# A minibinder on the helix and strand of an EndoU protein

The surface this binder covers has a helix with an exposed methionine among charged neighbours, a largely hydrophobic strand, and a rim of charged loops. It belongs to a bacterial EndoU nuclease domain-containing protein from Corynebacterium. All structures and outcomes here are model predictions, and none comes from an experiment.

The target: MPDPAVWGACPQDGAKDIGKVIRTWHGGPYGPPENQLGAGDITLKCGTENVGFRHIVNRHGPQWQTLADIEGRDWRDIADMALTKNITNPDQTAPQDGGKWCVSSEIYLVNKDSGEVVKTKRTRTILTDKHEVLTTFPTDDGCN

The starting binder, 67 residues long: MLEIKYLTLKSDKPLTPEEVKELIKEGEKELKKRGFSDKDLKDVNVILFRNKEGGWDMMFYVKRERR

Modelled complex:
């Protein structure tokens, strides 16, 4: 039996469980005291095609799976590692319109047997002013 | 149950493959101390990243055996 994914399940019916939380982190604050997203629990929800898990899978799932295939893994495991790094210990942060925040990190995938770095990739996560993950994806650009 | 574990080794230089393997070995030893079995560690994921102090951290992404 395969190990379960780290994230909870979302029904295929996109009208159901829009607000269902499938993963939580603690993160922040991001930014200076006068203009920041405060510290707190940050959630990934099932969401819609515009925000959350459903947005990520529809817009970025293939990008994540390409990266995950280097290690022979489920894309959600690689995405969860990237989200965890970006939320708890980003190497770049920047505000976005509408109270959103970009958090980003560069990660190095390694072959465990050889010790070689097989891929270097930056990832970007966008958080809403409600402490929800809007999206996350691999990219070559940081938050700027 | 699913747990993520960070290990930090300080280095101001790019890590050699041997140093990366040593970090992996240390992390797996630490995870065993925390109760992860050899079965749990068989399928662990690892990534490296730069930390704020200019060194290297390794994230170990490991799923714990079902009860």
């Amino acid at each position: 039996m395969p190990d379960p994914a780290v994230w909870g399940a979302c029904p295929q019916d996109g009208a159901k469980d829009i607000g269902k939380v499938i993963r939580t982190w603690h993160g922040g604050p991001y930014g200076p005291p006068e203009n920041q997203l405060g510290a707190g629990d940050i959630t990934l929800k099932c969401g819609t095609e515009n925000v959350g898990f459903r947005h990520i899978v529809n817009r970025h799932g293939p990008q994540w799976q390409t990266l995950a295939d280097i290690e022979g893994r489920d894309w959600r495991d690689i995405a969860d590692m990237a989200l965890t790094k970006n939320i708890t210990n980003p190497d770049q942060t920047a505000p976005q319109d509408g109270g959103k925040w970009c958090v980003s990190s560069e990660i190095y995938l390694v072959n465990k047997d050889s010790g070689e770095v097989v891929k270097t990739k930056r990832t970007r996560t966008i958080l809403t002013d409600k402490h929800e993950v809007l999206t996350t994806f691999p990219t070559d650009d940081g938050c700027n | 149950m699913l747990e993520i574990k960070y290990l930090t080794l300080k280095s101001d230089k790019p890590l050699t493959p041997e140093e990366v393997k040593e970090l992996i070995k240390e992390g797996e030893k630490e995870l065993k101390k925390r109760g992860f079995s050899d079965k749990d560690l068989k399928d662990v994921n690892v990534i490296l990243f730069r930390n704020k102090e200019g060194g290297w951290d390794m994230m170990f992404y490991v799923k714990r055996e079902r009860r």

The binder's strand 2 pairs with the target strand through a backbone hydrogen bond from L48 to target Y108. Binder residues N45, I47, M59 and Y61 surround target M81 on the helix, while the binder's helix 1 lies along the target loop from K112 to E116.

Each mutant is compared with the parent sequence, meaning the best design so far. Residues belong to the binder unless marked as the target's.

## The rim and the paired strand

With K21Y and K63E, the complex is predicted to form less readily, so the parent sequence stays. Y21, in helix 1, still rests on the target loop. On strand 3, K63 gives up a salt bridge with target D77 and a hydrogen bond to the backbone of target P4, and E63 puts one acid beside another. That repulsion is the likelier cause, though neither change is tested alone.

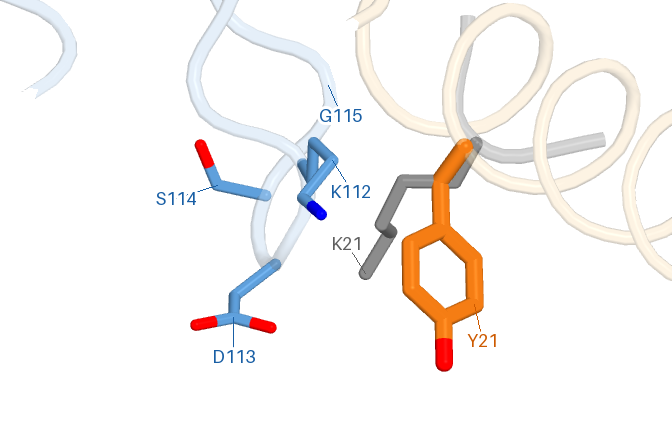
K21Y near target K112, D113, S114 and G115, with the old side chain gray, the new one orange and target residues blue. Dashes in these pictures mark polar contacts in a single prediction; the text follows the consensus of the predictions, so the two can differ.

The short version for L2F with D57E: likely no change in binding, and neither is kept. On strand 1, phenylalanine loses leucine's contact with target V6, apparently at little cost. Position 57, on strand 3, only grazes target N89 with either acid.

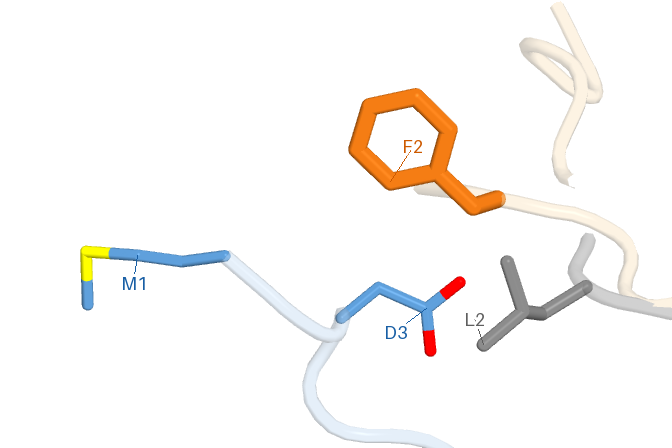
L2F near target M1 and D3, with the old binder laid onto the new pose.

L48V and R66K on the binder: predicted binding is level with the parent sequence, which stays. V48 keeps the backbone bond to target Y108 and lies against both it and target V110, as suits a hydrophobic residue that favors strands. Loop position 66 makes no lasting contact either way.

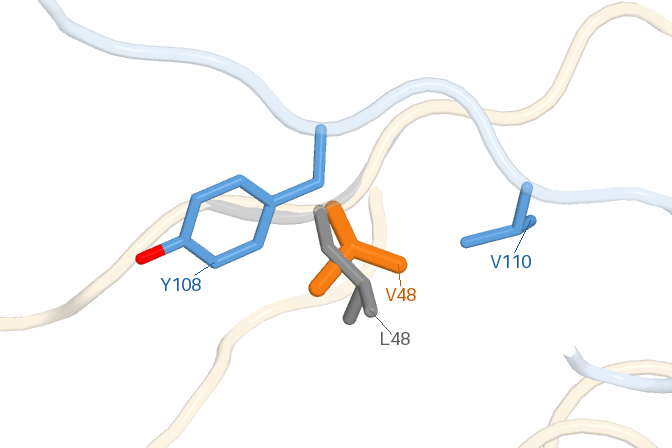
L48V beside target Y108 and V110.

## Around target R73 and the helix face

The Y6K and N45S substitutions are neutral for predicted affinity and are dropped. Y6, on strand 1, only brushes target T84 and T88, and lysine finds no steady partner. On strand 2, the smaller S45 stops packing against target R73 but preserves the hydrogen bond to it and the contact with target M81.

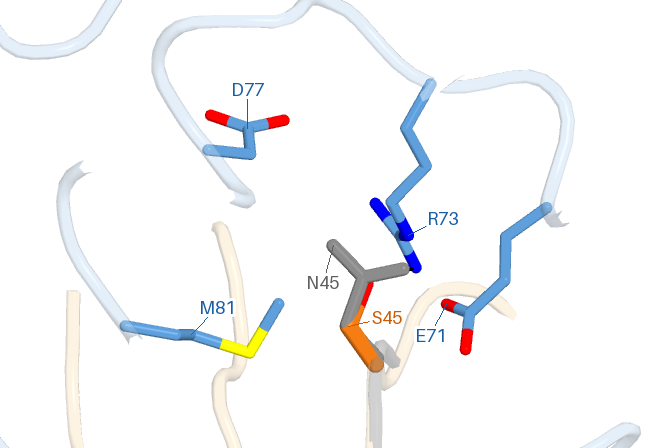
N45S among target E71, R73, D77 and M81.

Compared with the parent sequence, the binder carrying N45S alone shows no change in computed affinity and is not kept. Here serine reproduces asparagine's contacts with target R73 and M81, suggesting that either small polar side chain will serve.

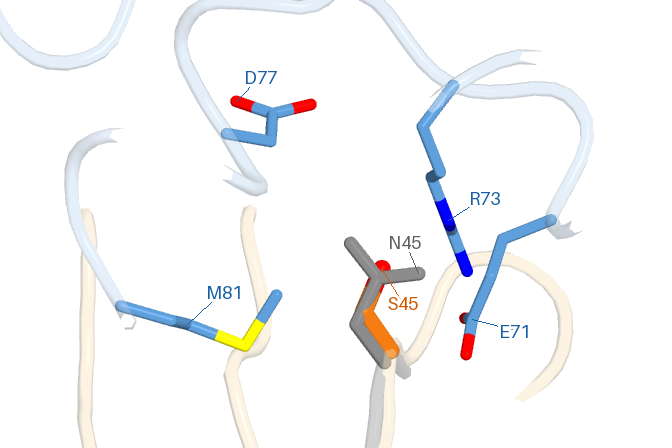
N45S with target E71, R73, D77 and M81 around it.

The mutant with D43E and V44Y comes out at predicted parity, leaving the parent sequence in place. In helix 2, E43 retains the salt bridge to target R73, shedding both a backbone hydrogen bond to it and an unfavorable approach to target D3. In the adjoining loop, Y44 keeps valine's bonds to target R73 and K112, which involve backbone and need no particular side-chain group.

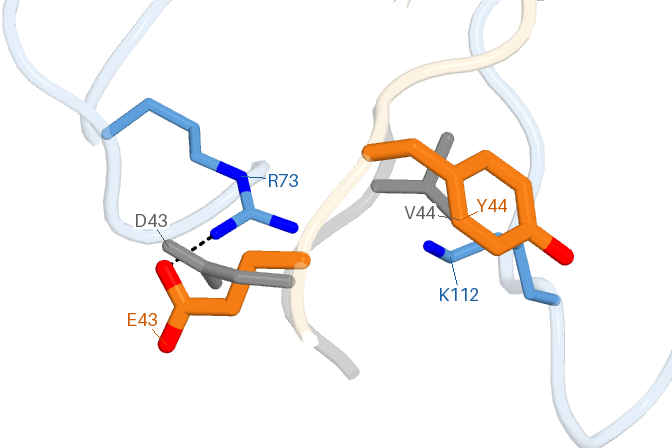
V44Y and D43E beside target R73 and K112.

If the binder takes Y6F, its complex is expected to form about as readily, and tyrosine stays. Without the hydroxyl, the ring settles against target T84, and I47 and F49 gain hydrophobic contacts. Extra contacts evidently do not guarantee a better prediction.

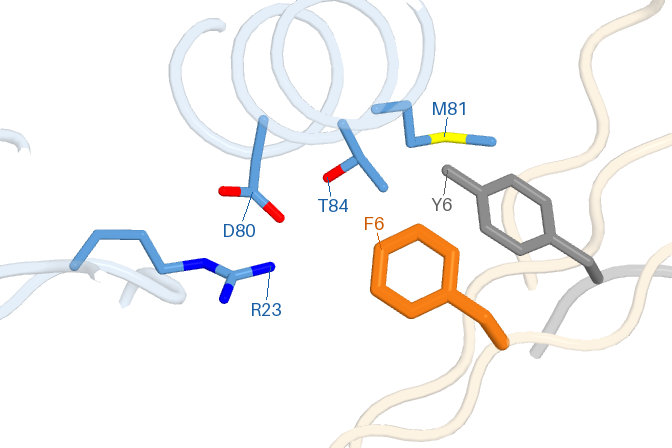
Y6F near target R23, D80, M81 and T84, with the old binder overlaid on the new pose.

For D57N with E65D, the short version is likely better binding, and this becomes the parent sequence. Both sit on strand 3. Position 57 loses its faint touch on target N89, and neither new residue holds a contact, so the contacts do not readily explain the gain.

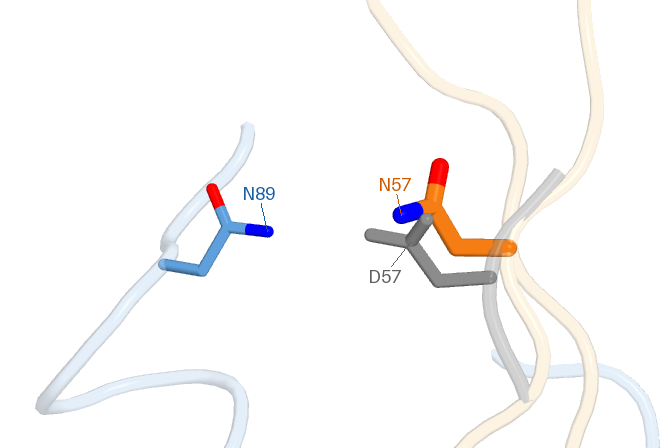
D57N and target N89.

V44W and M59E on the binder: predicted binding falls far below the parent sequence, and both are discarded. W44 still lies against target K112 and makes backbone hydrogen bonds. E59 loses methionine's contact with target K85, while Y61 loses its hydrogen bond to target D77. A charge near the hydrophobic centre may be costly, though tryptophan's bulk could contribute.

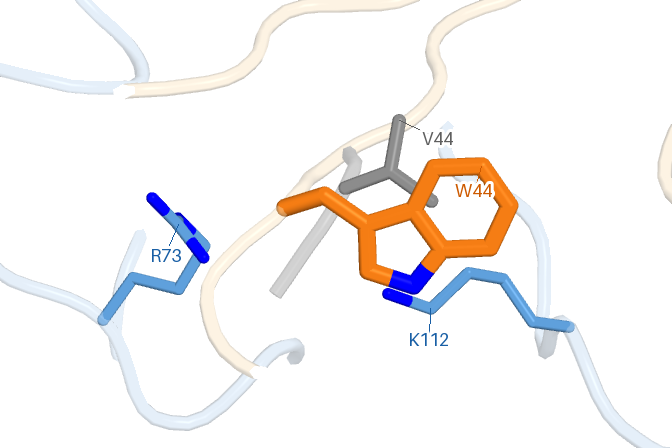
V44W beside target R73 and K112.

## Helix 1, the loop and the sheet's margins

The Y6G and P17R substitutions reduce predicted affinity and are left behind. In the current parent's model, Y6 hydrogen-bonds to target D80 and T84 and rests on target M81 and T84. Glycine loses all of this and is also a poor strand former. Those costs plausibly outweigh the salt bridge that R17, in helix 1, gains with target E116.

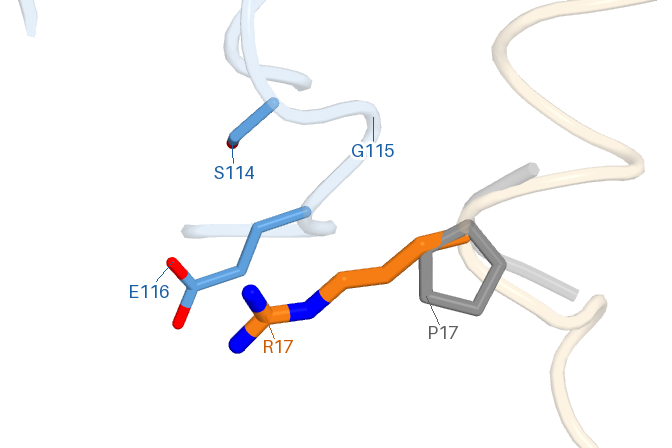
P17R beside target S114, G115 and E116.

Against the parent sequence, the binder carrying L2E and P17K shows a loss of modelled affinity and is set aside. K17 covers target G115 and E116 as proline does, while E2 lets go of target V6. Since the L2F mutant loses that contact harmlessly, the new charges or the missing proline may matter more.

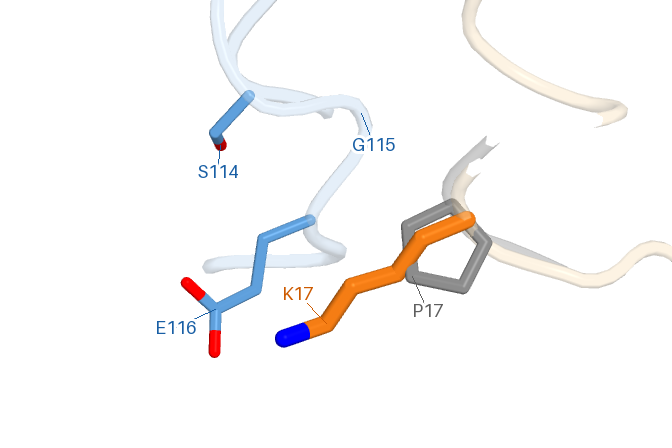
P17K next to target S114, G115 and E116.

The mutant with Y6R and V44P gives a predicted affinity loss and is not kept. Arginine replaces none of tyrosine's contacts with the target helix, whereas P44 still touches target K112. Losing the ring may hurt in this parent, although the earlier one tolerates Y6K, and proline may also strain the loop.

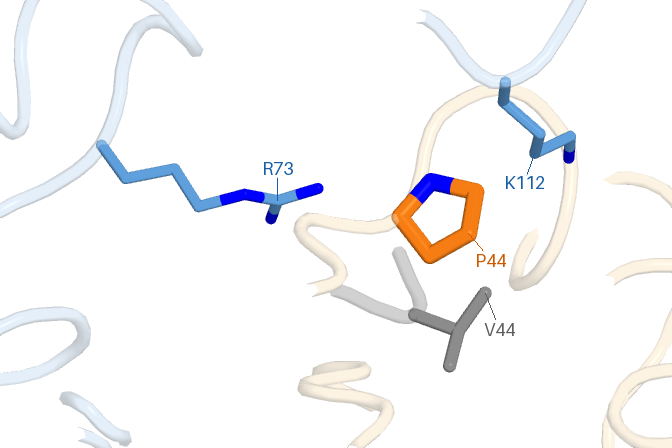
V44P near target R73 and K112.

If this parent sequence takes R50P, the complex is predicted to form less readily, so the change is not adopted. R50, on strand 2, leans on target Y108, which proline scarcely reaches in this model. M59 also parts from target K85. Looser packing in this setting may account for the decline.

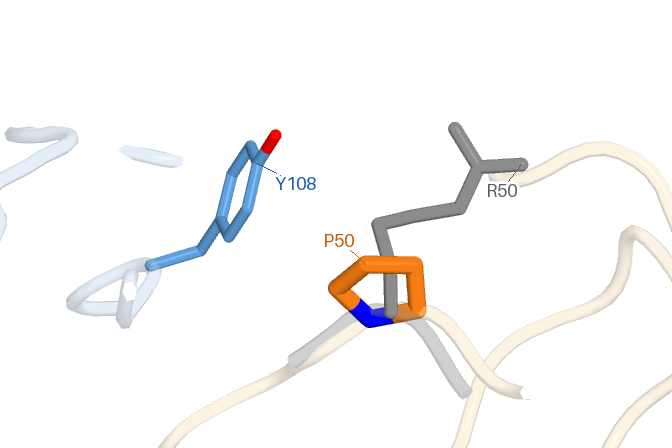
R50P beside target Y108.

In short, V20A with V44D likely means far worse binding, and both are dropped. A20, in helix 1, still meets target G115, and D44 adds a salt bridge to its contact with target K112. However, L2, V46 and R50 lose their packing against target V6, V110 and Y108, respectively. Removing both valines may undermine the support for these contacts.

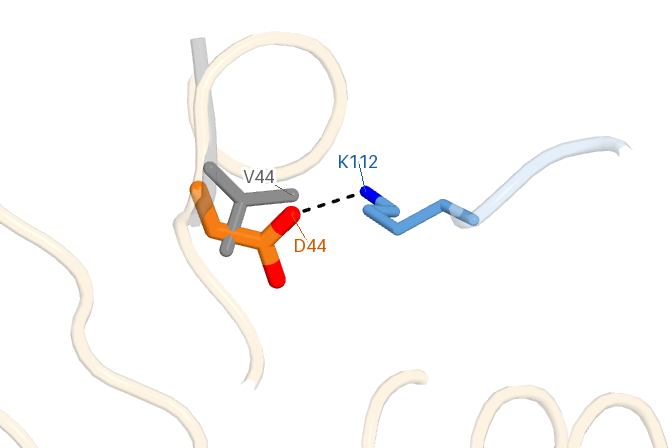
V44D beside target K112.

## Strand 3 and the corner at target Y108

Y61M and D65L on the binder: predicted binding is up, making this the new parent sequence. M61 gives up tyrosine's hydrogen bond to target D77 and its contact with target D80, but reaches target V6 while staying against target D77 and M81. L65 lightly touches target P4, and Y6 gains bonds to the target helix backbone. A flexible hydrophobic residue may fit better, or removing an acid may help near this acidic patch.

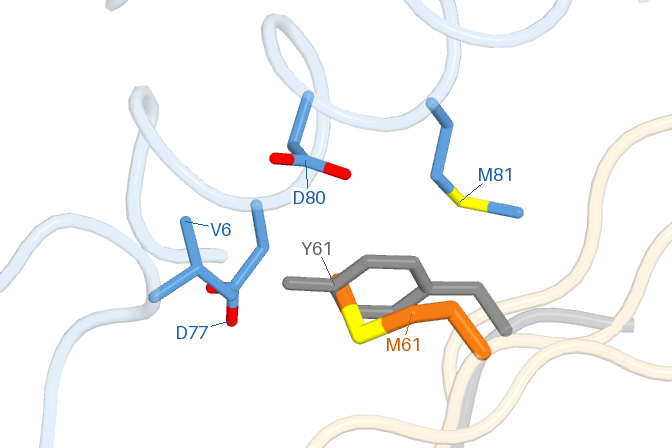
Y61M among target V6, D77, D80 and M81.

The M59Q and F60H substitutions leave computed affinity about the same and are not carried forward. Q59 holds on to target M81 but not target K85, and H60 loses a marginal contact with target M81. Position 59 thus appears to tolerate an uncharged polar side chain of similar length.

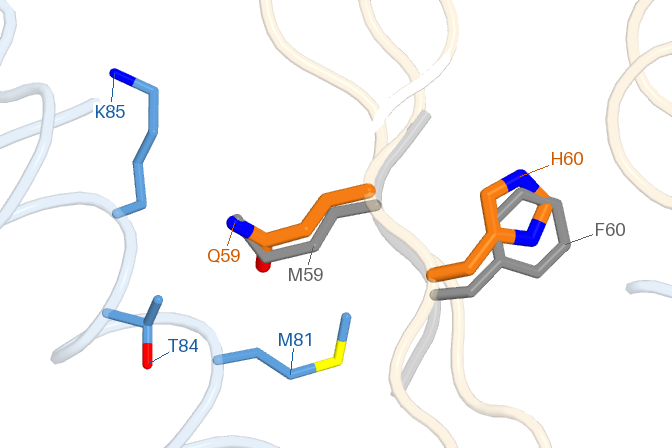
M59Q and F60H near target M81, T84 and K85.

Compared with the present parent sequence, the binder carrying R50P shows a gain in predicted affinity and replaces it. This time proline sits against target Y108, L48 joins it there, and W56 reaches target V117. The same change is unfavorable before Y61M and D65L, which suggests that they shift the sheet enough for proline to fit.

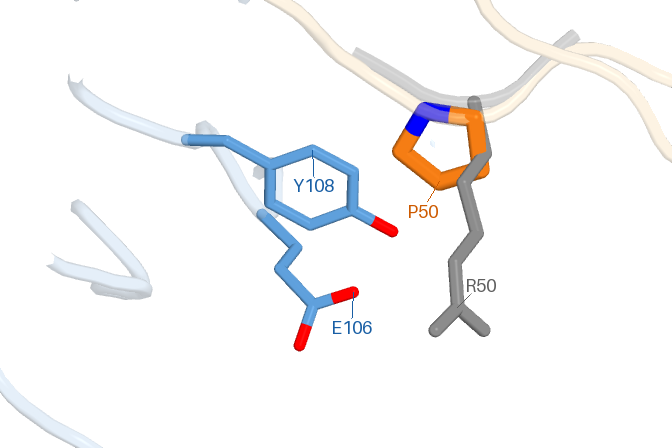
R50P with target E106 and Y108.

The mutant with D43L and W56F gives a large predicted affinity loss, so the parent sequence stands. L43 trades a backbone hydrogen bond with target R73 for contact with target K112. On strand 3, F56 keeps target Y108 but no longer reaches target V117, and Y6 loses some of its hydrogen bonds. Either change could contribute.

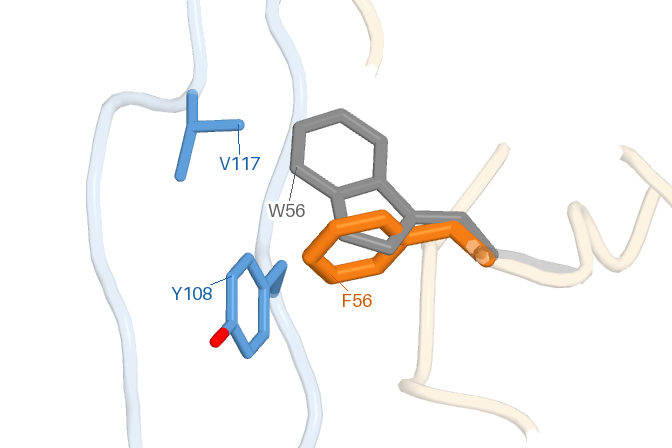
W56F beside target Y108 and V117.

With W56Y alone, the complex is expected to form less readily, and tryptophan stays. Like phenylalanine, tyrosine touches target Y108 but misses target V117. Tryptophan's larger double ring seems better able to span the two.

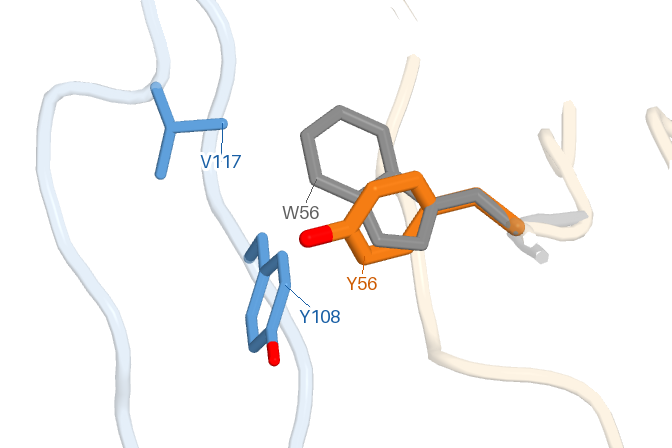
W56Y beside target Y108 and V117.

## The whole interface

The best design carries R50P, D57N, Y61M and E65L (by way of D65). It is predicted to bind far better than the start, with a confidently modelled interface.

Its sequence: MLEIKYLTLKSDKPLTPEEVKELIKEGEKELKKRGFSDKDLKDVNVILFPNKEGGWNMMFMVKRLRR

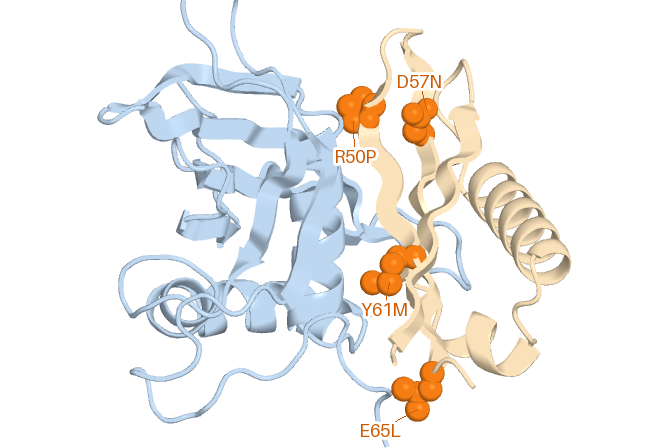
The final complex, with the target pale blue, the binder pale orange and side chains that differ from the start as orange spheres.

The predictions favor a hydrophobic sheet face, with I47, M59 and M61 around target M81, and V46 and L48 along the target strand. The backbone pairing at position 48 holds with leucine or valine. At target Y108 they favor tryptophan at 56, and proline at 50 only once M61 and L65 are present.

Around that centre, the favored design has a tyrosine at 6 bonding to the target helix, a small polar residue at 45, backbone bonds from 43 and 44 to target R73, and a lysine at 63 facing target D77.

The predictions argue against a smaller ring at 56. Less certainly, because these changes come in pairs, they disfavor acids at 44, 59 and 63, glycine or arginine at 6, and giving up packing for a new salt bridge on the rim.